# Interface edits in a minibinder against glutathione gamma-glutamylcysteinyltransferase

The target was glutathione gamma-glutamylcysteinyltransferase, or phytochelatin synthase, from a flowering plant (Pentapetalae).

Target sequence: MAIAGLYRRLLPSPPAIEFASSEGKQLFTEAIQSGTMENFYRLISNFQTQSEMTYCGLASLSMVLNALAIDPGRKWKGPWRWFDESMLDYCEPLEEVRARGISFRKLVGLAQCAGAEVQAFRTNQSSIRDFRKYVLRCSTSDDCHLISSYYRGALKQTGAGHYSPIGGYHAGKDMALILDVARFKYPPHWVPLTLLWDAMDRVVDGTTGQRRGFMLISRPHKEPGLLCTLA

Starting design, an 87-residue minibinder: SNGLTPEQKEQKLLQEAKDILDILVEKEFKEIKAENLTPEQIKRDLKGVVKRKKIRIQFLRSRMSEENLQKLEEKFEKIKERLLKRV

Structure prediction before any mutation:
Amino acid sequence: MAIAGLYRRLLPSPPAIEFASSEGKQLFTEAIQSGTMENFYRLISNFQTQSEMTYCGLASLSMVLNALAIDPGRKWKGPWRWFDESMLDYCEPLEEVRARGISFRKLVGLAQCAGAEVQAFRTNQSSIRDFRKYVLRCSTSDDCHLISSYYRGALKQTGAGHYSPIGGYHAGKDMALILDVARFKYPPHWVPLTLLWDAMDRVVDGTTGQRRGFMLISRPHKEPGLLCTLA
Amino acid sequence: SNGLTPEQKEQKLLQEAKDILDILVEKEFKEIKAENLTPEQIKRDLKGVVKRKKIRIQFLRSRMSEENLQKLEEKFEKIKERLLKRV
Repeated sequence: MAIAGLYRRLLPSPPAIEFASSEGKQLFTEAIQSGTMENFYRLISNFQTQSEMTYCGLASLSMVLNALAIDPGRKWKGPWRWFDESMLDYCEPLEEVRARGISFRKLVGLAQCAGAEVQAFRTNQSSIRDFRKYVLRCSTSDDCHLISSYYRGALKQTGAGHYSPIGGYHAGKDMALILDVARFKYPPHWVPLTLLWDAMDRVVDGTTGQRRGFMLISRPHKEPGLLCTLA
Repeated sequence: SNGLTPEQKEQKLLQEAKDILDILVEKEFKEIKAENLTPEQIKRDLKGVVKRKKIRIQFLRSRMSEENLQKLEEKFEKIKERLLKRV
């Protein structure tokens, strides 16, 4: 009798390049030399595994909030204040997220409730040219992080909608590093940026009928205006 | 500060905050309405918006008196009632 369940999936390659492969290591070395891995260090320091099948949004946001050193303002465990998925219960009950996942709009709202500044773009509100500019901007600093909402099928991966942070960028080959929070399923991997854009744009989110997209998350300004404060 | 007293500055801030809340909530209402949701789902999501905005209003405690924060919260409750009727 075979053991029940699944132990990891084989990462489809192409189109993805596994981070720890020989080619993936070469991409990493080149991206570091080009200065487009500056966001990697804080993100990898806070890399989380989603604890429920529907928690990819919460896990991705937890990574980003901790990478930005945003204080949740309350205790996680013992004396420590820290974000994990369980701490992201500000606005939406976690039972609802476990049952149905979290929509792009609700994840943006949750990031704002946690105290972050957010710029969000659906693919019909942006272009691949702008997306590339933002990926480059986030990859050359550690003060702004990008979460992508994309369709796994465009990457030849099993599953449907997914969230993950972008951990770096290779400008010469126009490839983004996906820090896949479903760590039990796929390792971190490089994908062509044009394919990632297509993965955000190709298939609408069936639960909302809306296109997918990406969000830029940063620390709030020291003296935020009313628009930022009330957003 | 063009000759405004501290009280006049705070009243200007309060009015600006009320106007911004109208804009932001209407924008989110449009986004909710653009999603493929039933009326019951829309009402539930609007209650979620209200909960989130009440949290955000609290960030203004360092910039307004409690009296004016209460006025802002009362404005927001009226926005909620109006939007629920439009569902």

The site on the target included a leucine-rich helix (Leu226, Leu227, Leu230), a helical stretch from Arg105 to Cys113, the strand residue Arg122, and loops around Cys91 and Thr208. All structures and outcomes here were computed, not measured.

## Trial 1: Positions 13 and 57

In the computational screen, changing leucine 13 to methionine and isoleucine 57 to valine was predicted to strengthen binding over the start. In the binder's first helix, Met13 rested against target Leu226, as leucine had. Position 57, in the second helix, still only grazed target Leu230, while binder Ile55 gained contact with target Cys113. Flexible methionine may have fitted better, but neither edit was tested alone. This variant became the baseline.

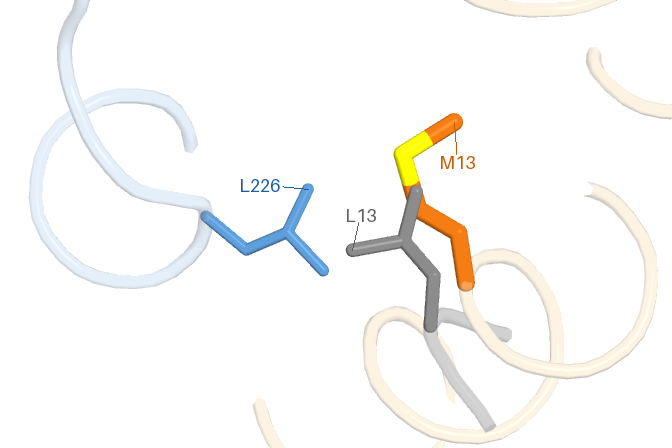
Leucine 13 to methionine beside target Leu226, with the old side chain gray, the new one orange and the target blue. Only one of the repeated predictions is pictured each time, with dashes for its possible hydrogen bonds; some don't hold up in repeat predictions, and the text doesn't count them.

## Trial 2: Positions 56 and 57

Changing arginine 56 to leucine and valine 57 to alanine seemed to diminish predicted affinity sharply. Binder Arg56 had hydrogen-bonded to the target backbone at Gln112, Cys228 and Thr229, whereas Val57 had made little contact. The variant could not be placed reliably. Leucine's inability to form those bonds was a plausible cause, though alanine may have contributed. The baseline was kept.

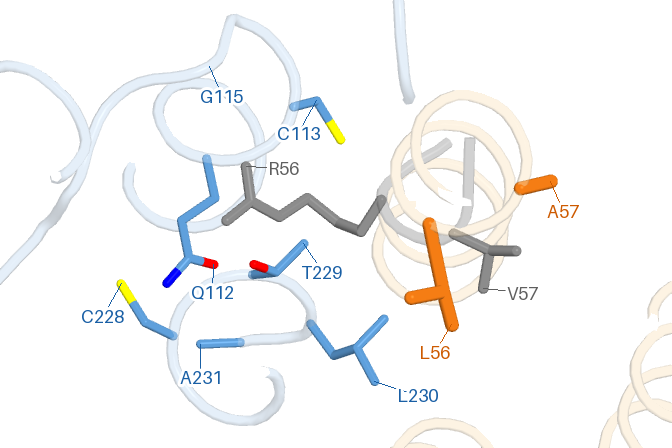
Arginine 56 to leucine and valine 57 to alanine, overlaid on the baseline pose near target Gln112, Cys228, Thr229 and Leu230.

## Trial 3: Positions 23 and 53

Isoleucine 23 to methionine and lysine 53 to phenylalanine were evaluated together, and the predicted effect on binding was favorable. Binder position 23, in the first helix, went from no stable contact to brushing target Leu227. Position 53 traded hydrogen bonds to the backbone of target Leu230 and Ala231 for a light touch on Leu230, and binder Lys51 gained packing against target Tyr90. Nonpolar side chains may have suited the leucine patch, but such faint contacts did not fully explain the gain. Both edits entered the baseline.

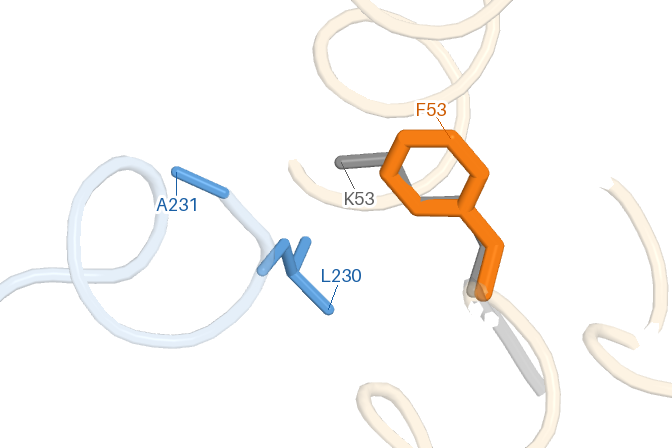
Lysine 53 to phenylalanine, with target Leu230 and Ala231.

## Trial 4: Position 56

Binding was examined for arginine 56 to lysine, and the computed result was a gain over the baseline. Lysine kept hydrogen bonds to the target backbone at Gln112, Thr229 and Ala231, along with packing against Gln112 and Leu230. The bond to target Cys228 disappeared, as did binder Ile55's contact with target Cys113. Lysine's compact charged tip may have sat more comfortably among the backbone carbonyls, although the contacts alone showed no advantage. The edit was carried forward.

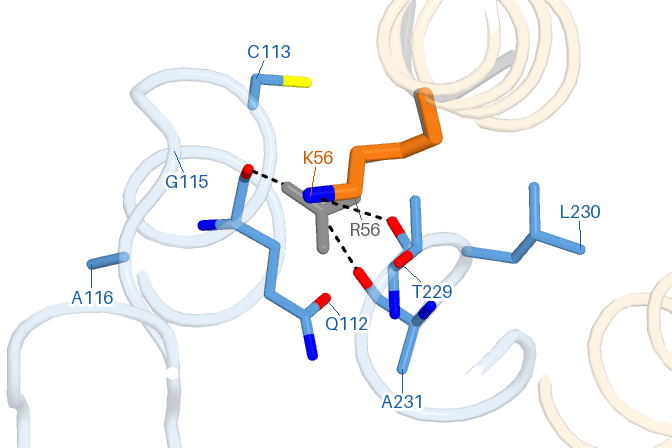
Arginine 56 to lysine among target Gln112, Thr229, Leu230 and Ala231.

## Trial 5: Positions 53 and 56

The binder with phenylalanine 53 to isoleucine and lysine 56 to leucine was a far weaker predicted hit than the baseline. No dependable bound arrangement emerged. Binder Phe53 had only skimmed target Leu230, so the loss of Lys56's hydrogen bonds was the likelier explanation, echoing trial 2. Neither edit was retained.

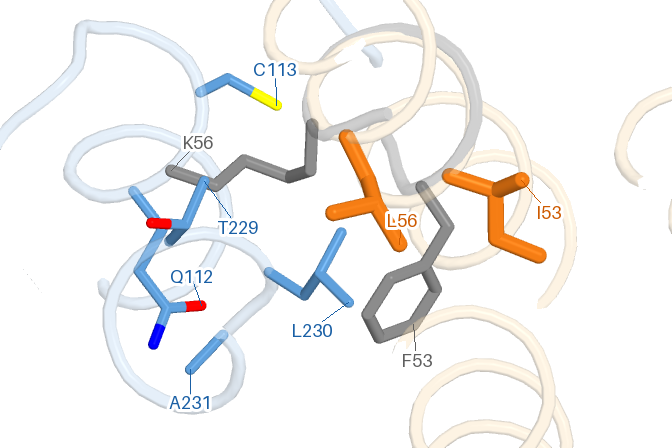
Lysine 56 to leucine and phenylalanine 53 to isoleucine, overlaid on the baseline pose near target Gln112, Thr229 and Leu230.

## Trial 6: Positions 35 and 56

In the screen, glutamate 35 to asparagine with lysine 56 to asparagine was predicted to weaken binding greatly. Glu35, in a binder loop, had formed salt bridges with target Arg105 and Arg122. Neutral asparagine could not replace these, and at position 56 it was probably too short to span target Gln112 and Thr229. The variant's placement was uncertain, and either edit could have been responsible. The baseline stood.

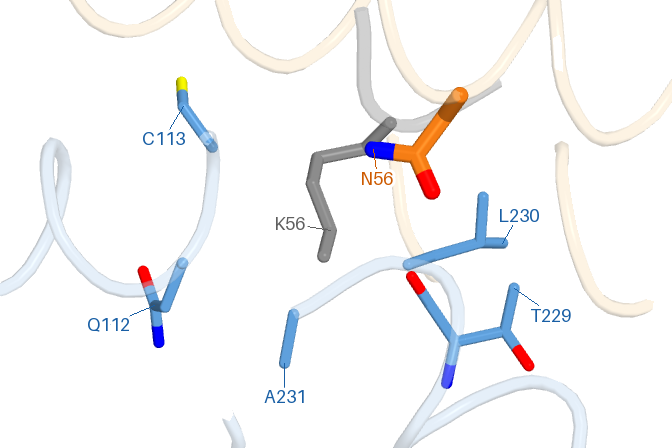
Lysine 56 to asparagine, overlaid on the baseline pose near target Gln112, Thr229 and Ala231.

## Trial 7: Positions 52 and 59

Arginine 52 to serine with phenylalanine 59 to methionine appeared to reduce modelled affinity severely. In the binder's second helix, Arg52 had lain against target Cys91, Gly109 and Cys113 and hydrogen-bonded to Gln112; serine scarcely reached the cysteines. Position 59 shifted from target Gly115 to Cys113. Binder Lys56 lost its bonds to the backbone of target Gln112 and Thr229, despite gaining another bond to Gln112. Removing arginine's long side chain may have loosened this region. Both edits were dropped.

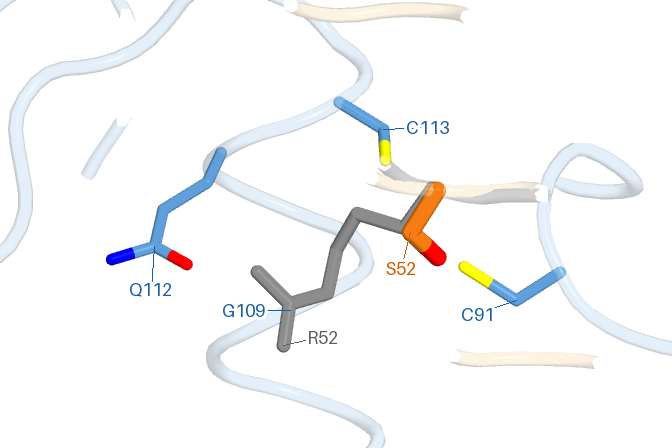
Arginine 52 to serine, with target Cys91, Gly109, Gln112 and Cys113.

## Trial 8: Positions 52 and 56

Arginine 52 to asparagine and lysine 56 to phenylalanine were assessed together, and the prediction for binding was strongly unfavorable. Both original side chains had hydrogen-bonded to target Gln112, and the variant gave no trustworthy complex. Asparagine presumably lacked the reach, and phenylalanine's ring offered backbone carbonyls no donor. The baseline was unchanged.

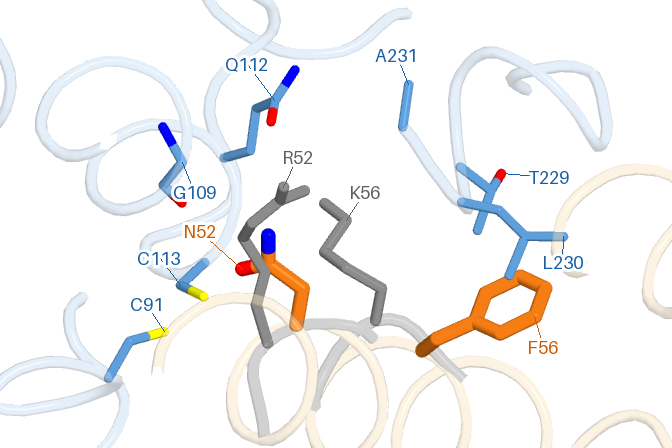
Arginine 52 to asparagine and lysine 56 to phenylalanine, overlaid on the baseline pose near target Cys91, Gln112 and Thr229.

## Trial 9: Positions 45 and 59

For aspartate 45 to glutamate with phenylalanine 59 to lysine, computed binding showed a large loss relative to the baseline. In the second helix, binder Glu45 preserved the salt bridges to target Arg105 and Lys106. Binder Lys59 exchanged packing at target Gly115 for a hydrogen bond to the Gln112 backbone. Meanwhile, binder Lys56 lost its backbone partners at Gln112 and Thr229, and binder Arg52 lost its Gln112 bond and sat near the like-charged target Arg105. The new lysine may have competed with Lys56, but the edits were not separated. Neither was kept.

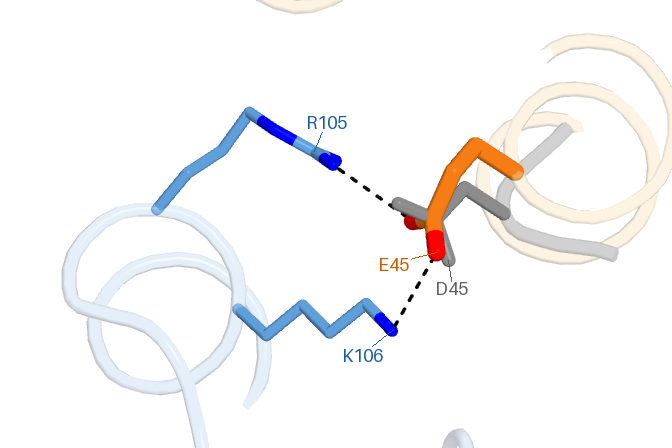
Aspartate 45 to glutamate, with target Arg105 and Lys106.

## Trial 10: Positions 35 and 53

The binder with glutamate 35 to aspartate and phenylalanine 53 to tryptophan was modelled as a much weaker hit than the baseline. Asp35 still paired with target Arg105 and Arg122 and now hydrogen-bonded to Gln210, while Trp53 remained marginal against target Leu230. However, binder Glu28 lost its salt bridge and packing with target Arg105, and binder Leu24 lost target Leu227. The shorter acid or the bulkier ring may have displaced the first helix. The variant was set aside.

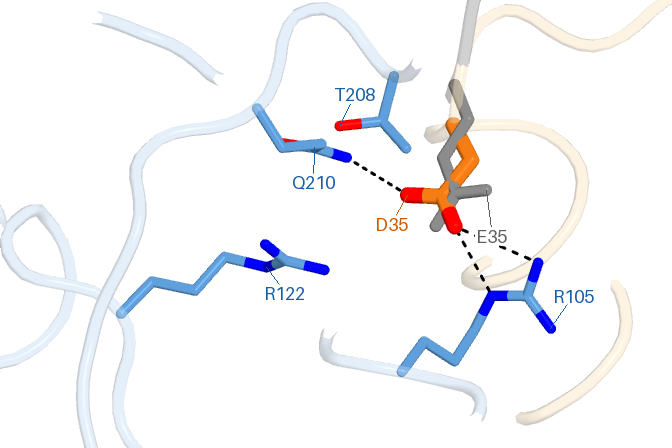
Glutamate 35 to aspartate, with target Arg105, Arg122, Thr208 and Gln210.

## Trial 11: Positions 20 and 35

The screen predicted that isoleucine 20 to asparagine with glutamate 35 to aspartate would weaken binding markedly. Binder Ile20 had nestled against target Leu226, Leu227 and Leu230, and the variant had no reliable placement. A polar amide probably suited that greasy surface poorly, although Asp35 had also featured in the previous loss. The baseline remained.

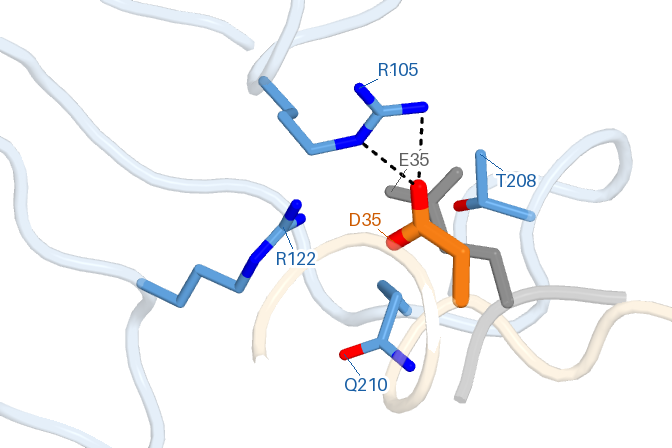
Glutamate 35 to aspartate near target Arg105, Arg122, Thr208 and Gln210.

## Trial 12: Positions 45 and 53

Aspartate 45 to tyrosine with phenylalanine 53 to valine seemed to lower predicted affinity greatly. The bound geometry was unresolved. Tyrosine removed the charge that had paired with target Arg105 and Lys106, which plausibly mattered more than altering binder Phe53's glancing contact with target Leu230. Neither edit was adopted.

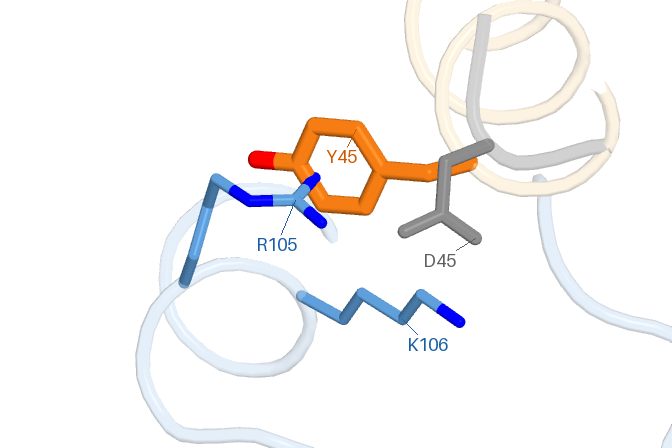
Aspartate 45 to tyrosine, overlaid on the baseline pose beside target Arg105 and Lys106.

## Trial 13: Positions 52 and 63

Arginine 52 to methionine and arginine 63 to valine were evaluated for binding, and the computed call was strongly unfavorable. Binder Arg63, in a loop, had hydrogen-bonded to target Thr229 and the Pro224 backbone, and binder Arg52 to target Gln112. Neither new side chain could donate such bonds, which may explain why no convincing complex emerged. The baseline was retained.

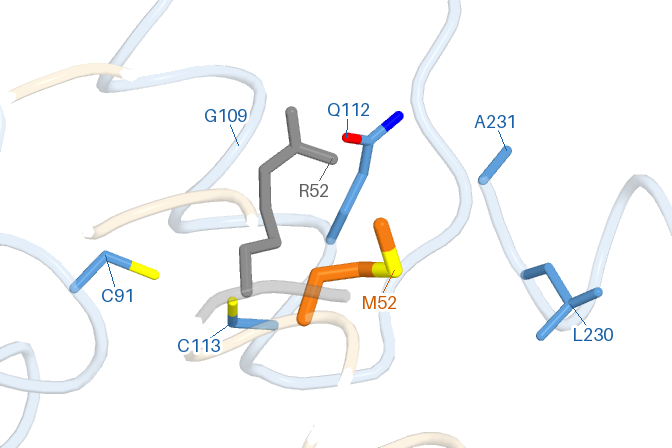
Arginine 52 to methionine, overlaid on the baseline pose near target Cys91, Gly109, Gln112 and Cys113.

## Trial 14: Position 56

Binding was examined for lysine 56 to aspartate, and the predicted result was a large loss against the baseline. The variant could not be positioned with confidence. Lysine had donated hydrogen bonds to the target backbone at Gln112, Thr229 and Ala231, where a short, negative side chain would likely be repelled by carbonyl oxygens. This single edit tied the loss to position 56, and it was discarded.

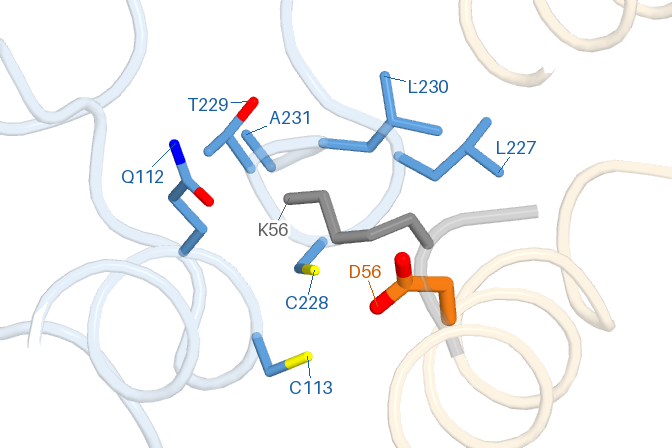
Lysine 56 to aspartate, with target Gln112, Thr229, Leu230 and Ala231.

## Trial 15: Positions 28 and 52

The binder with glutamate 28 to threonine and arginine 52 to tyrosine was a far weaker predicted hit than the baseline. Threonine removed the charge behind the first helix's salt bridge to target Arg105, and tyrosine's rigid ring may have fitted poorly along target Gly109 and Cys113. With no credible bound model, the cause stayed open. Neither edit was carried forward.

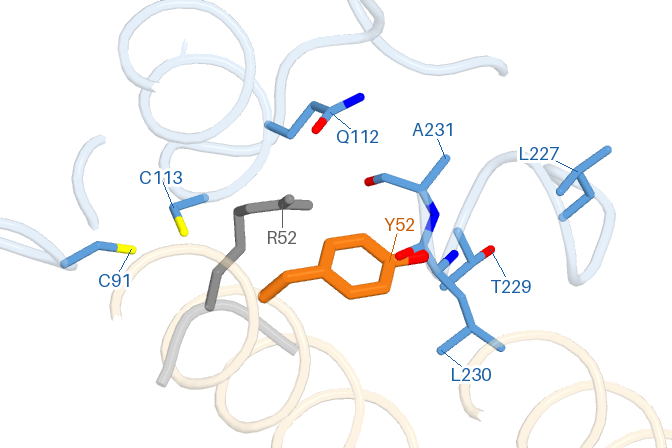
Arginine 52 to tyrosine, overlaid on the baseline pose near target Cys91, Gln112 and Cys113.

## Final design

The best design came from trial 4 and was predicted to bind far better than the start. It carried Met13, Met23, Phe53, Lys56 and Val57.

Final sequence: SNGLTPEQKEQKMLQEAKDILDMLVEKEFKEIKAENLTPEQIKRDLKGVVKRFKIKVQFLRSRMSEENLQKLEEKFEKIKERLLKRV

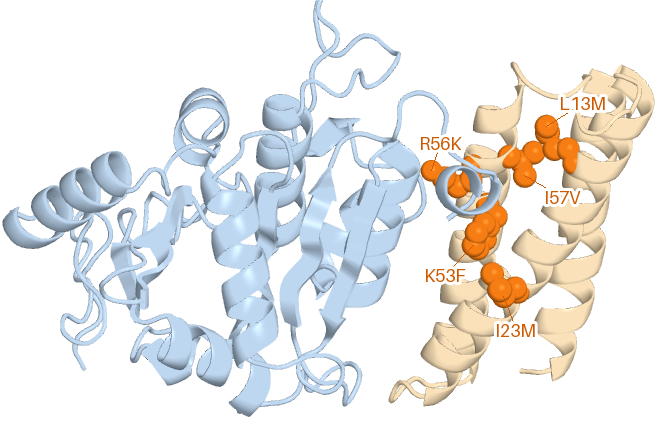
The final complex, with the target pale blue, the binder pale orange and side chains differing from the start as orange spheres.

## What the target wants from a binder

The predictions most clearly favored a long, positive hydrogen-bond donor at binder position 56, facing the target backbone around Gln112 and Thr229. Lysine outranked arginine, aspartate fared far worse, and leucine, asparagine and phenylalanine appeared only in losing pairs.

Other preferences were inferred from paired edits and modelled contacts. The favored binder covered the target's leucine helix with nonpolar Met13, Ile20, Leu21, Leu24 and Leu60. Its acidic Glu28, Glu35 and Asp45 met the basic patch around target Arg105, while its Arg52 and Arg63 supplied reach and hydrogen bonds and its Phe59 lay against target Gly115.

The predictions argued against putting a polar residue at position 20, neutralizing the acids, shortening Glu35, or replacing Arg52, Phe59 or Arg63. They favored designs that preserved neighboring contacts too, especially Lys56's hydrogen bonds to the target backbone.